A phenylalanine on a helix, surrounded by asparagines, glutamates and leucines, marked the site on our target, a SnoaL-like domain-containing protein. Every structure and binding effect here was inferred by computation, never observed.

The target was: MSQADLCRAYLQALNEGNLENVLSLFVPGAVVSSPLYGMKSVEDFYRELFNDTNQSTTTLLNVFSSDAKTVALHFHYKWRMKNEKVVNFECVDVFKLNSDANKFEKITIIYDTHPLRAAFDDVKMS

The starting antibody Fv was: VH: EVQLVESGGGLVQPGRSLRLSCTASGFTAKYRGFSWVRQAPGKGLEWVAEIRSKVYGGHTEYAESVKGRFTISRDDSKSIVYLQMNSLRTEDTALYYCTRLNIIGFIGRGPQQRYMDVWGKGTTVTVSS VL: DIQMTQSPSSVSASVGDRVTITCRASQSISNFLNWYQQKPGKAPKLLIYAASRLQSGVPSRFSGSGSGTDFTLTISSLQPEDFASYFCQQSYRAPWTFGGGTKVEME

Here is the predicted structure of the unmutated complex.
Amino acid sequence: MSQADLCRAYLQALNEGNLENVLSLFVPGAVVSSPLYGMKSVEDFYRELFNDTNQSTTTLLNVFSSDAKTVALHFHYKWRMKNEKVVNFECVDVFKLNSDANKFEKITIIYDTHPLRAAFDDVKMS
Amino acid sequence: EVQLVESGGGLVQPGRSLRLSCTASGFTAKYRGFSWVRQAPGKGLEWVAEIRSKVYGGHTEYAESVKGRFTISRDDSKSIVYLQMNSLRTEDTALYYCTRLNIIGFIGRGPQQRYMDVWGKGTTVTVSS
Amino acid sequence: DIQMTQSPSSVSASVGDRVTITCRASQSISNFLNWYQQKPGKAPKLLIYAASRLQSGVPSRFSGSGSGTDFTLTISSLQPEDFASYFCQQSYRAPWTFGGGTKVEME
């Protein structure tokens, strides 16, 4: 799979709500840095995200590569939370690939939390 | 290629025990749920047990007819799913299939779509005096 | 437990026929209904999930419809390889019960 293919597979799994397909794109022990959820294992992060989510709609904007092991995925995220609140934002995911360049080892998620913070706090209270 | 291979079936007397194994390959087994489905000779399909991945809490469920007698378990390091069958009865005679559960849908949305998208060829269990 | 009643239990049909199989749940299961095909001596194969979504690689002559309690599997033009048994399964609540099956036979 190319880096762009891996990024498309990632967004597809998010759109479908396919947690198992999301996790299968990562090596065991992979880590996430999330603006709202903090530092977590990939398994804990996506389980929590999927627990807080009613629907995800992602739209690919661009894929940027710096070398064979680093790719940045720029996309629009429409996030319907389990309490039915909807937030829209642009997101950049910076992935580090494993040595075989076929799975992700780390994801650093970057977005502006200010427009999302209140809705996020509400979903965690529900 | 995605594959499930069952083993451990055989002929046993009523009241005895048997352990079935299901070896998974071609996918990341630890992130998937699994189930056992049985089919008595000339009969339809009967769900027996399921085990979910650790990501979904590793929960197990059993058909009432086997609850307390059968135990489903998994060893994710070996990609093997087990069905321990104790106190076997003649009505447990069947072809036992291992299946992979595919689960789609956000947990926050409520009930998830679930279906058995990969099946093994089955292993035969005969319980007879 | 949610009971799944399939009808008919068998149907005789010719290649090219339209075949309709029904499945009724004892209570509403929304669209949480799957269809499986089983040829003699073979393991079941998933055809349809979520009542109407075709599994990858399943021919478009297969379709599913229904919601709530009444569901239908349709084969629009029967092919020689479609002579098999068909099972519905509800996926709304454990235990994940199957219907009794429908055997589609030649002639």

Numbering ran sequentially along each chain, with binder residues labelled VH or VL. At the start, CDR-H3 lay against target F50 and its neighbours, while CDR-H1 and CDR-H2 met the helix around target E20. Each design was made from, and compared with, the best so far, the parent.

We began with VH V55Y+G108R. The valine had touched target L19 and L23, and the glycine had made backbone hydrogen bonds with target F50 and T53. The pair was predicted to bind less tightly. The tyrosine lay against target E43 and the arginine against target K82, with the old contacts gone. Either larger side chain may have displaced its loop.

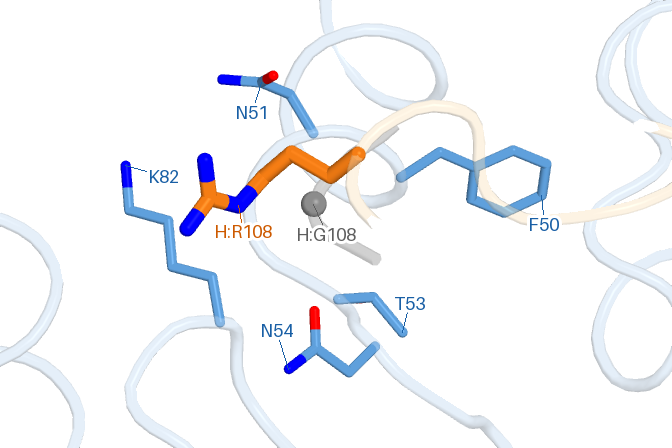
VH G108R near target F50, T53 and K82, with the old side chain gray, the new one orange and target residues blue. The close-ups each come from a single predicted structure, whose polar contacts are dashed; the text follows the consensus of the predictions, so the two can differ.

VH Y56V+G108P changed the same glycine, along with a tyrosine resting on target L19 and E20. The computed outcome was a loss of binding. The valine only grazed those residues, and the proline found no lasting contact. Proline lacks an amide hydrogen and restricts the backbone, which could explain this, though so could the smaller valine.

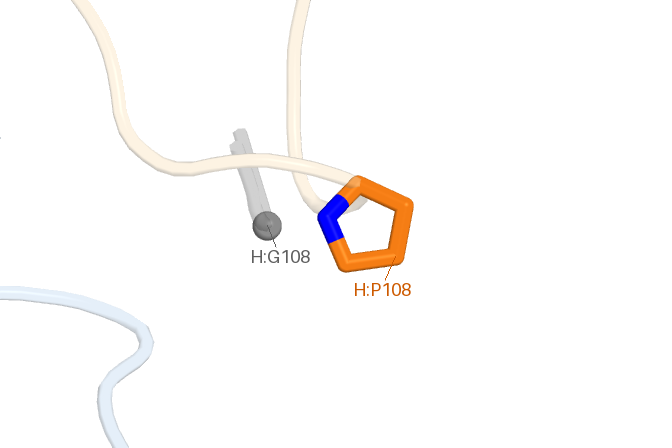
VH G108P, with the old binder laid onto the new pose and no target residue close enough to draw.

VH R32Q replaced an arginine that formed a salt bridge with target E20 and a hydrogen bond with target N21. This greatly weakened predicted affinity. The glutamine bonded to target S24 instead, and CDR-H3 lost its backbone bonds to target F50, suggesting that the arginine helped position more than its own loop.

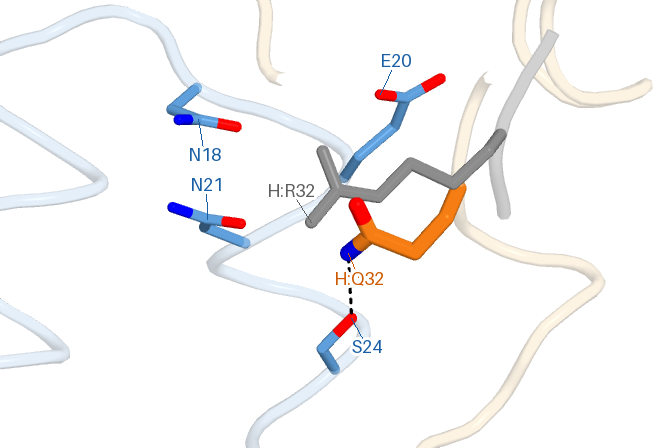
VH R32Q beside target E20, N21 and S24.

VH V55I+F106K changed the valine on target L19 and L23, and a phenylalanine nestled among target G17, F50 and T53 through S56. Against the parent, the modelled hold was far looser. No reliable pose emerged, so the new contacts were unknown. Putting a charge in the ring's niche was a plausible cause, but the mutations were not separated.

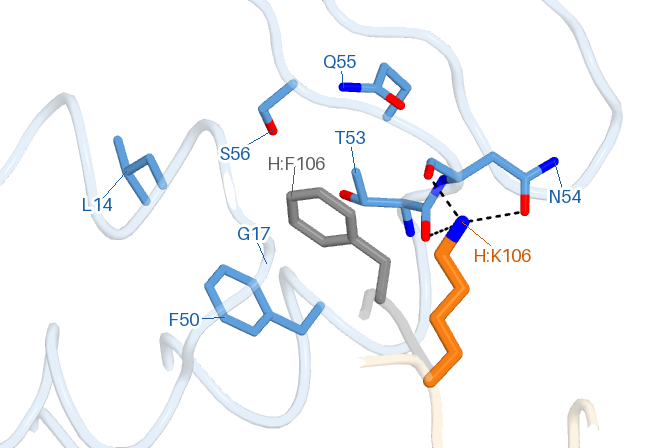
VH F106K with target G17, F50 and T53 through S56.

In VH G58Y+I107F, the glycine had no regular partner, while the isoleucine touched target F50 and N51. This design was predicted to bind more tightly, and it became the parent. The phenylalanine kept those contacts and the backbone bond to target F50, and also reached target L19 and R47. The tyrosine stayed off the target. Broader packing by the ring was a likely contributor, though not isolated. The gain came despite losing the salt bridge between VH R32 and target E20.

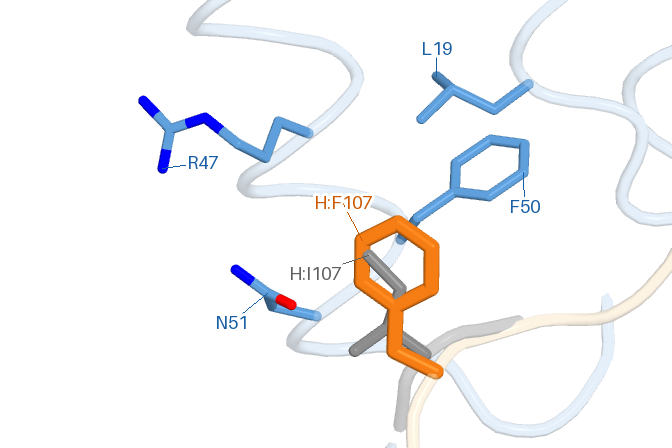
VH I107F among target L19, R47, F50 and N51.

VH F107H then exchanged that ring, which lay against target L19, R47, F50 and N51, for a smaller, polar one. The result was a predicted loss of binding. The histidine hydrogen-bonded to target N54 and gave up the old packing, so this patch seemed to prefer a hydrophobic partner.

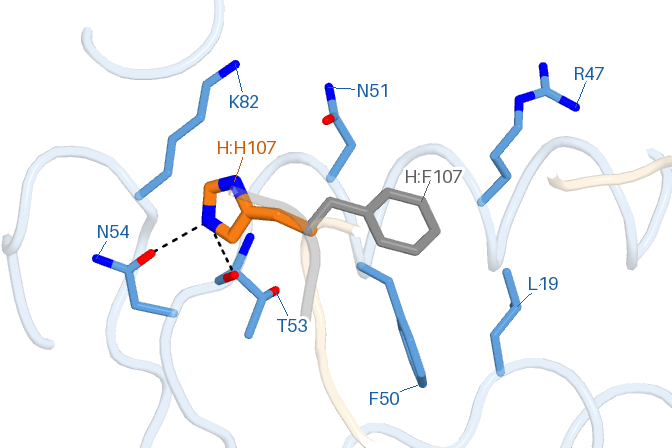
VH F107H with target L19, F50, N51 and N54.

VH V55L+R109N altered a valine now touching target L19, L23 and E43, and an arginine lying against target N54. Computed affinity fell. The leucine kept the same partners, and the asparagine made hydrogen bonds involving target N54 and K82. However, VH S53 lost its bond to target E20 and VH Y56 left target L19, perhaps because leucine nudged CDR-H2 aside.

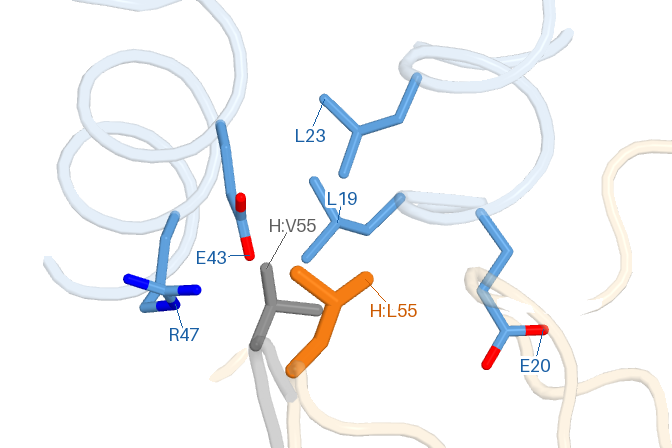
VH V55L near target L19, E20, L23 and E43.

In VH L101N+G105K, the leucine had only brushed target E20, while the glycine bonded backbone to backbone with target G17. The predicted grip was much looser than the parent's. The lysine kept that bond and added others to target E16 and F50, but VH F107 lost target L19 and its own bond to target F50. The new bonds may have cost the loop its fit.

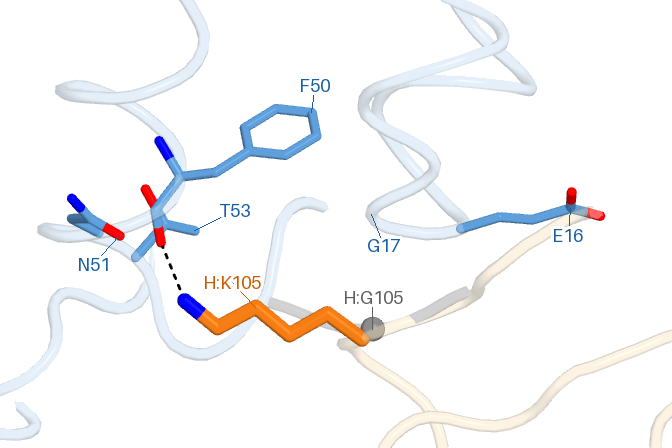
VH G105K beside target E16, G17 and F50.

VH I104T+F107E changed an isoleucine against target E16 and N18, and the ring spanning target L19, R47, F50 and N51. The design was expected to bind less tightly. The threonine retained its partners, whereas the glutamate hardly reached target N51. As with histidine, lost hydrophobic packing was the likely cost, though threonine might have contributed.

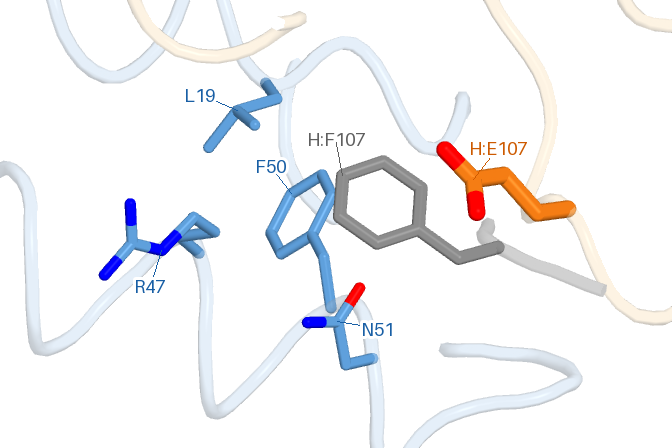
VH F107E with target L19, R47, F50 and N51.

VH N102Q lengthened an amide side chain at a position hydrogen-bonded to target N18. The modelled outcome was no real change in binding, and the parent stayed. Glutamine bonded to the same residue, so either amide apparently served.

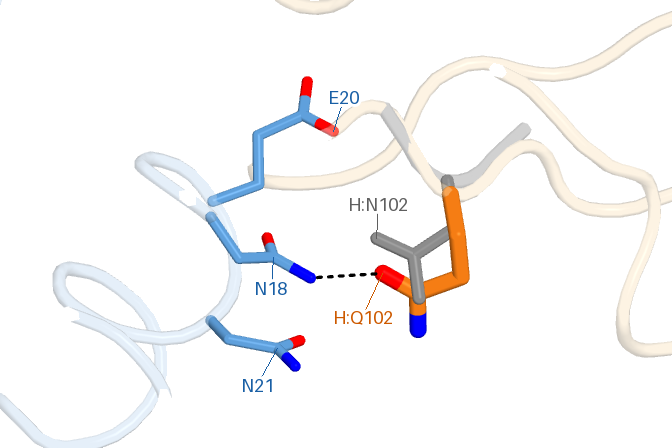
VH N102Q near target N18, E20 and N21.

VH L101Y+F106S replaced the leucine skimming target E20 and the ring lodged between target G17, F50 and T53 through S56. Predicted affinity dropped sharply. The tyrosine remained marginal, the serine held no stable contact, and neighbouring VH F107 lost much of its usual seating. Serine was probably too small to fill the vacated space.

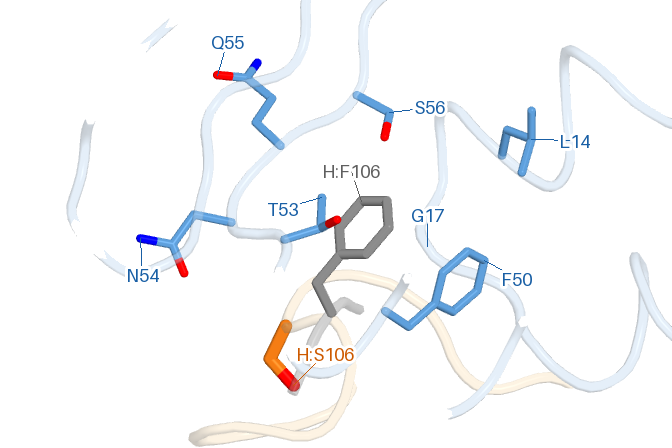
VH F106S with target G17, F50 and T53 through S56.

VH N102Q+Q113L revisited the asparagine bonded to target N18 and also changed a glutamine with no settled target contact. Its computed hold was firmer, and both mutations were carried forward. VH Q102 kept the bond, and the leucine remained out of contact. Since VH N102Q alone had been neutral, the leucine seemed to matter, alone or in combination, but the contacts did not explain how.

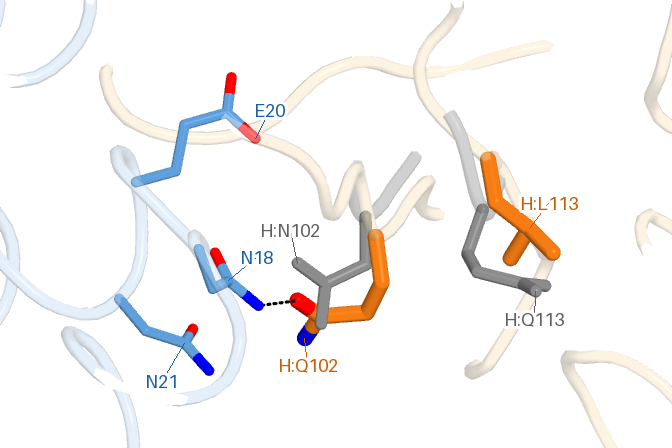
VH N102Q+Q113L, with target N18, E20 and N21.

VH G105N gave a side chain to the glycine whose backbone paired with target G17. The binder was predicted to hold far less tightly. The asparagine pressed against that residue without the hydrogen bond, while VH I104 lost target N18 and VH F106 lost target G17. Together with the lysine design, this suggested little room for a side chain here.

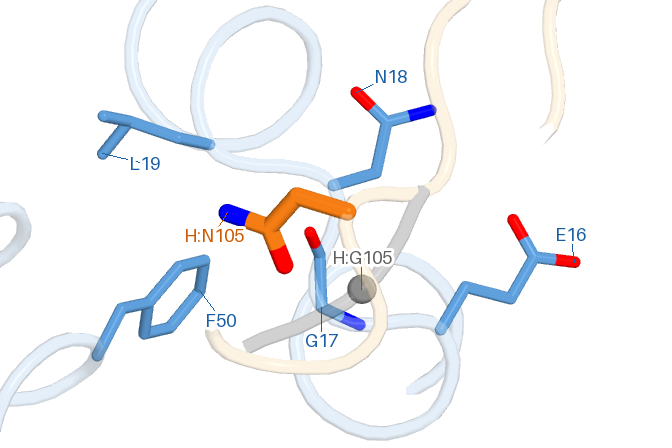
VH G105N beside target E16, G17 and N18.

VH R52K swapped one positive residue for another at a position with no persistent target contact. The outcome was a predicted gain in binding, making this the new parent. The lysine did not engage the target either, although VH V55 now touched target E20. CDR-H2 may have settled differently, but the contacts offered no direct explanation.

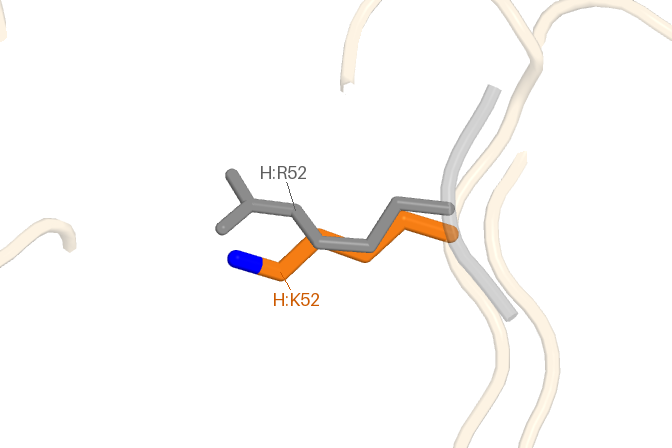
VH R52K, with no target residue near enough to draw.

VH F106I + VL R53G changed the ring beside target G17, F50 and T53 through S56, and an arginine just brushing target E16. Modelled affinity was greatly weakened. The pose shifted, the isoleucine scarcely met target N54, and the glycine had no lasting partner. Hydrophobicity alone seemed unable to replace a flat ring, though the VL mutation could have shared the blame.

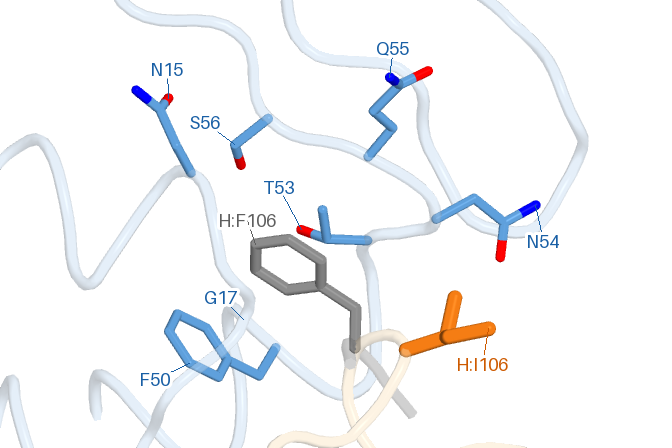
VH F106I with target G17, F50 and N54.

VH S53Y replaced a serine hydrogen-bonded to target E20. Compared with the parent, the predicted hold was far looser. The tyrosine leaned on that glutamate without the bond, and VH V55 lost its contacts with target E20, L23 and R47. The bulky ring probably pushed CDR-H2 out of place.

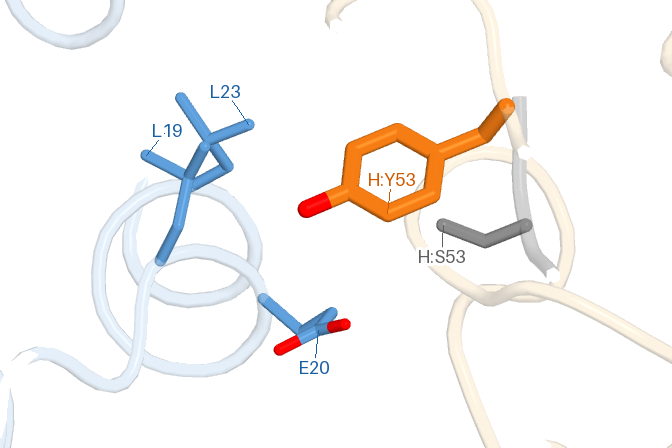
VH S53Y near target L19, E20 and L23.

VH Y31E put an acid in place of a tyrosine resting against target L23 and S24. It was predicted to bind about as tightly, and was not kept. The glutamate retained target S24 and formed a salt bridge with target K103, which may have offset the lost packing against the leucine.

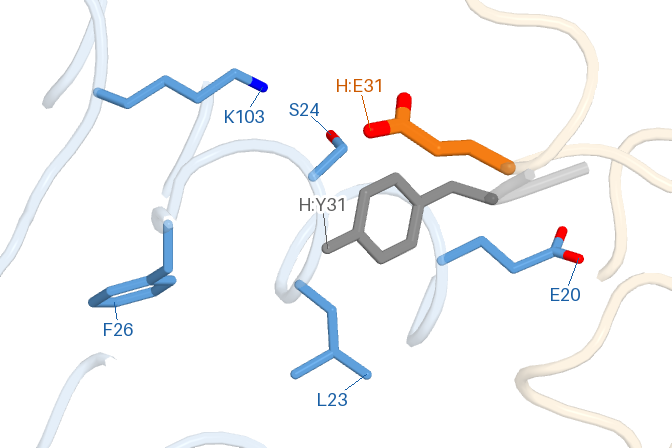
VH Y31E with target L23, S24 and K103.

The best design overall therefore carried VH R52K+G58Y+N102Q+I107F+Q113L, with VL unchanged. It was predicted to bind far better than the start, and its interface was modelled with confidence.

Its sequence was: VH: EVQLVESGGGLVQPGRSLRLSCTASGFTAKYRGFSWVRQAPGKGLEWVAEIKSKVYGYHTEYAESVKGRFTISRDDSKSIVYLQMNSLRTEDTALYYCTRLQIIGFFGRGPQLRYMDVWGKGTTVTVSS VL: DIQMTQSPSSVSASVGDRVTITCRASQSISNFLNWYQQKPGKAPKLLIYAASRLQSGVPSRFSGSGSGTDFTLTISSLQPEDFASYFCQQSYRAPWTFGGGTKVEME

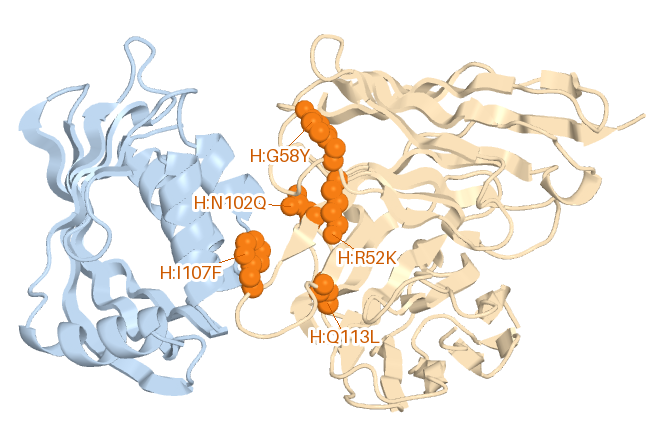
The whole final complex, with the target pale blue, the binder pale orange and side chains that differ from the start as orange spheres.

So what did this target want? The predictions favored a CDR-H3 that paired its backbone with the target's and presented neighbouring aromatic rings: VH F106 between target G17, F50 and T53 through S56, and VH F107 against target L19, F50 and N51. They favored flanking glycines, VH G105 bonding to target E16 and G17, and VH G108 to target T53. Along the helix, they favored VH R32 at target N21, a small hydrogen-bonding VH S53 at target E20, and VH V55 and Y56 for packing, although those last residues were changed only in pairs of mutations. Either amide suited VH position 102, and VH position 31 tolerated tyrosine or glutamate. VH K52 and L113 came with gains despite lying off the interface.

The things to avoid, by these predictions, were removing the ring from VH F106, making VH F107 polar or charged, trading VH R32 for glutamine, and adding bulk at VH S53 or the flanking glycines. New hydrogen bonds did not appear to repay disturbing the fit of the loops.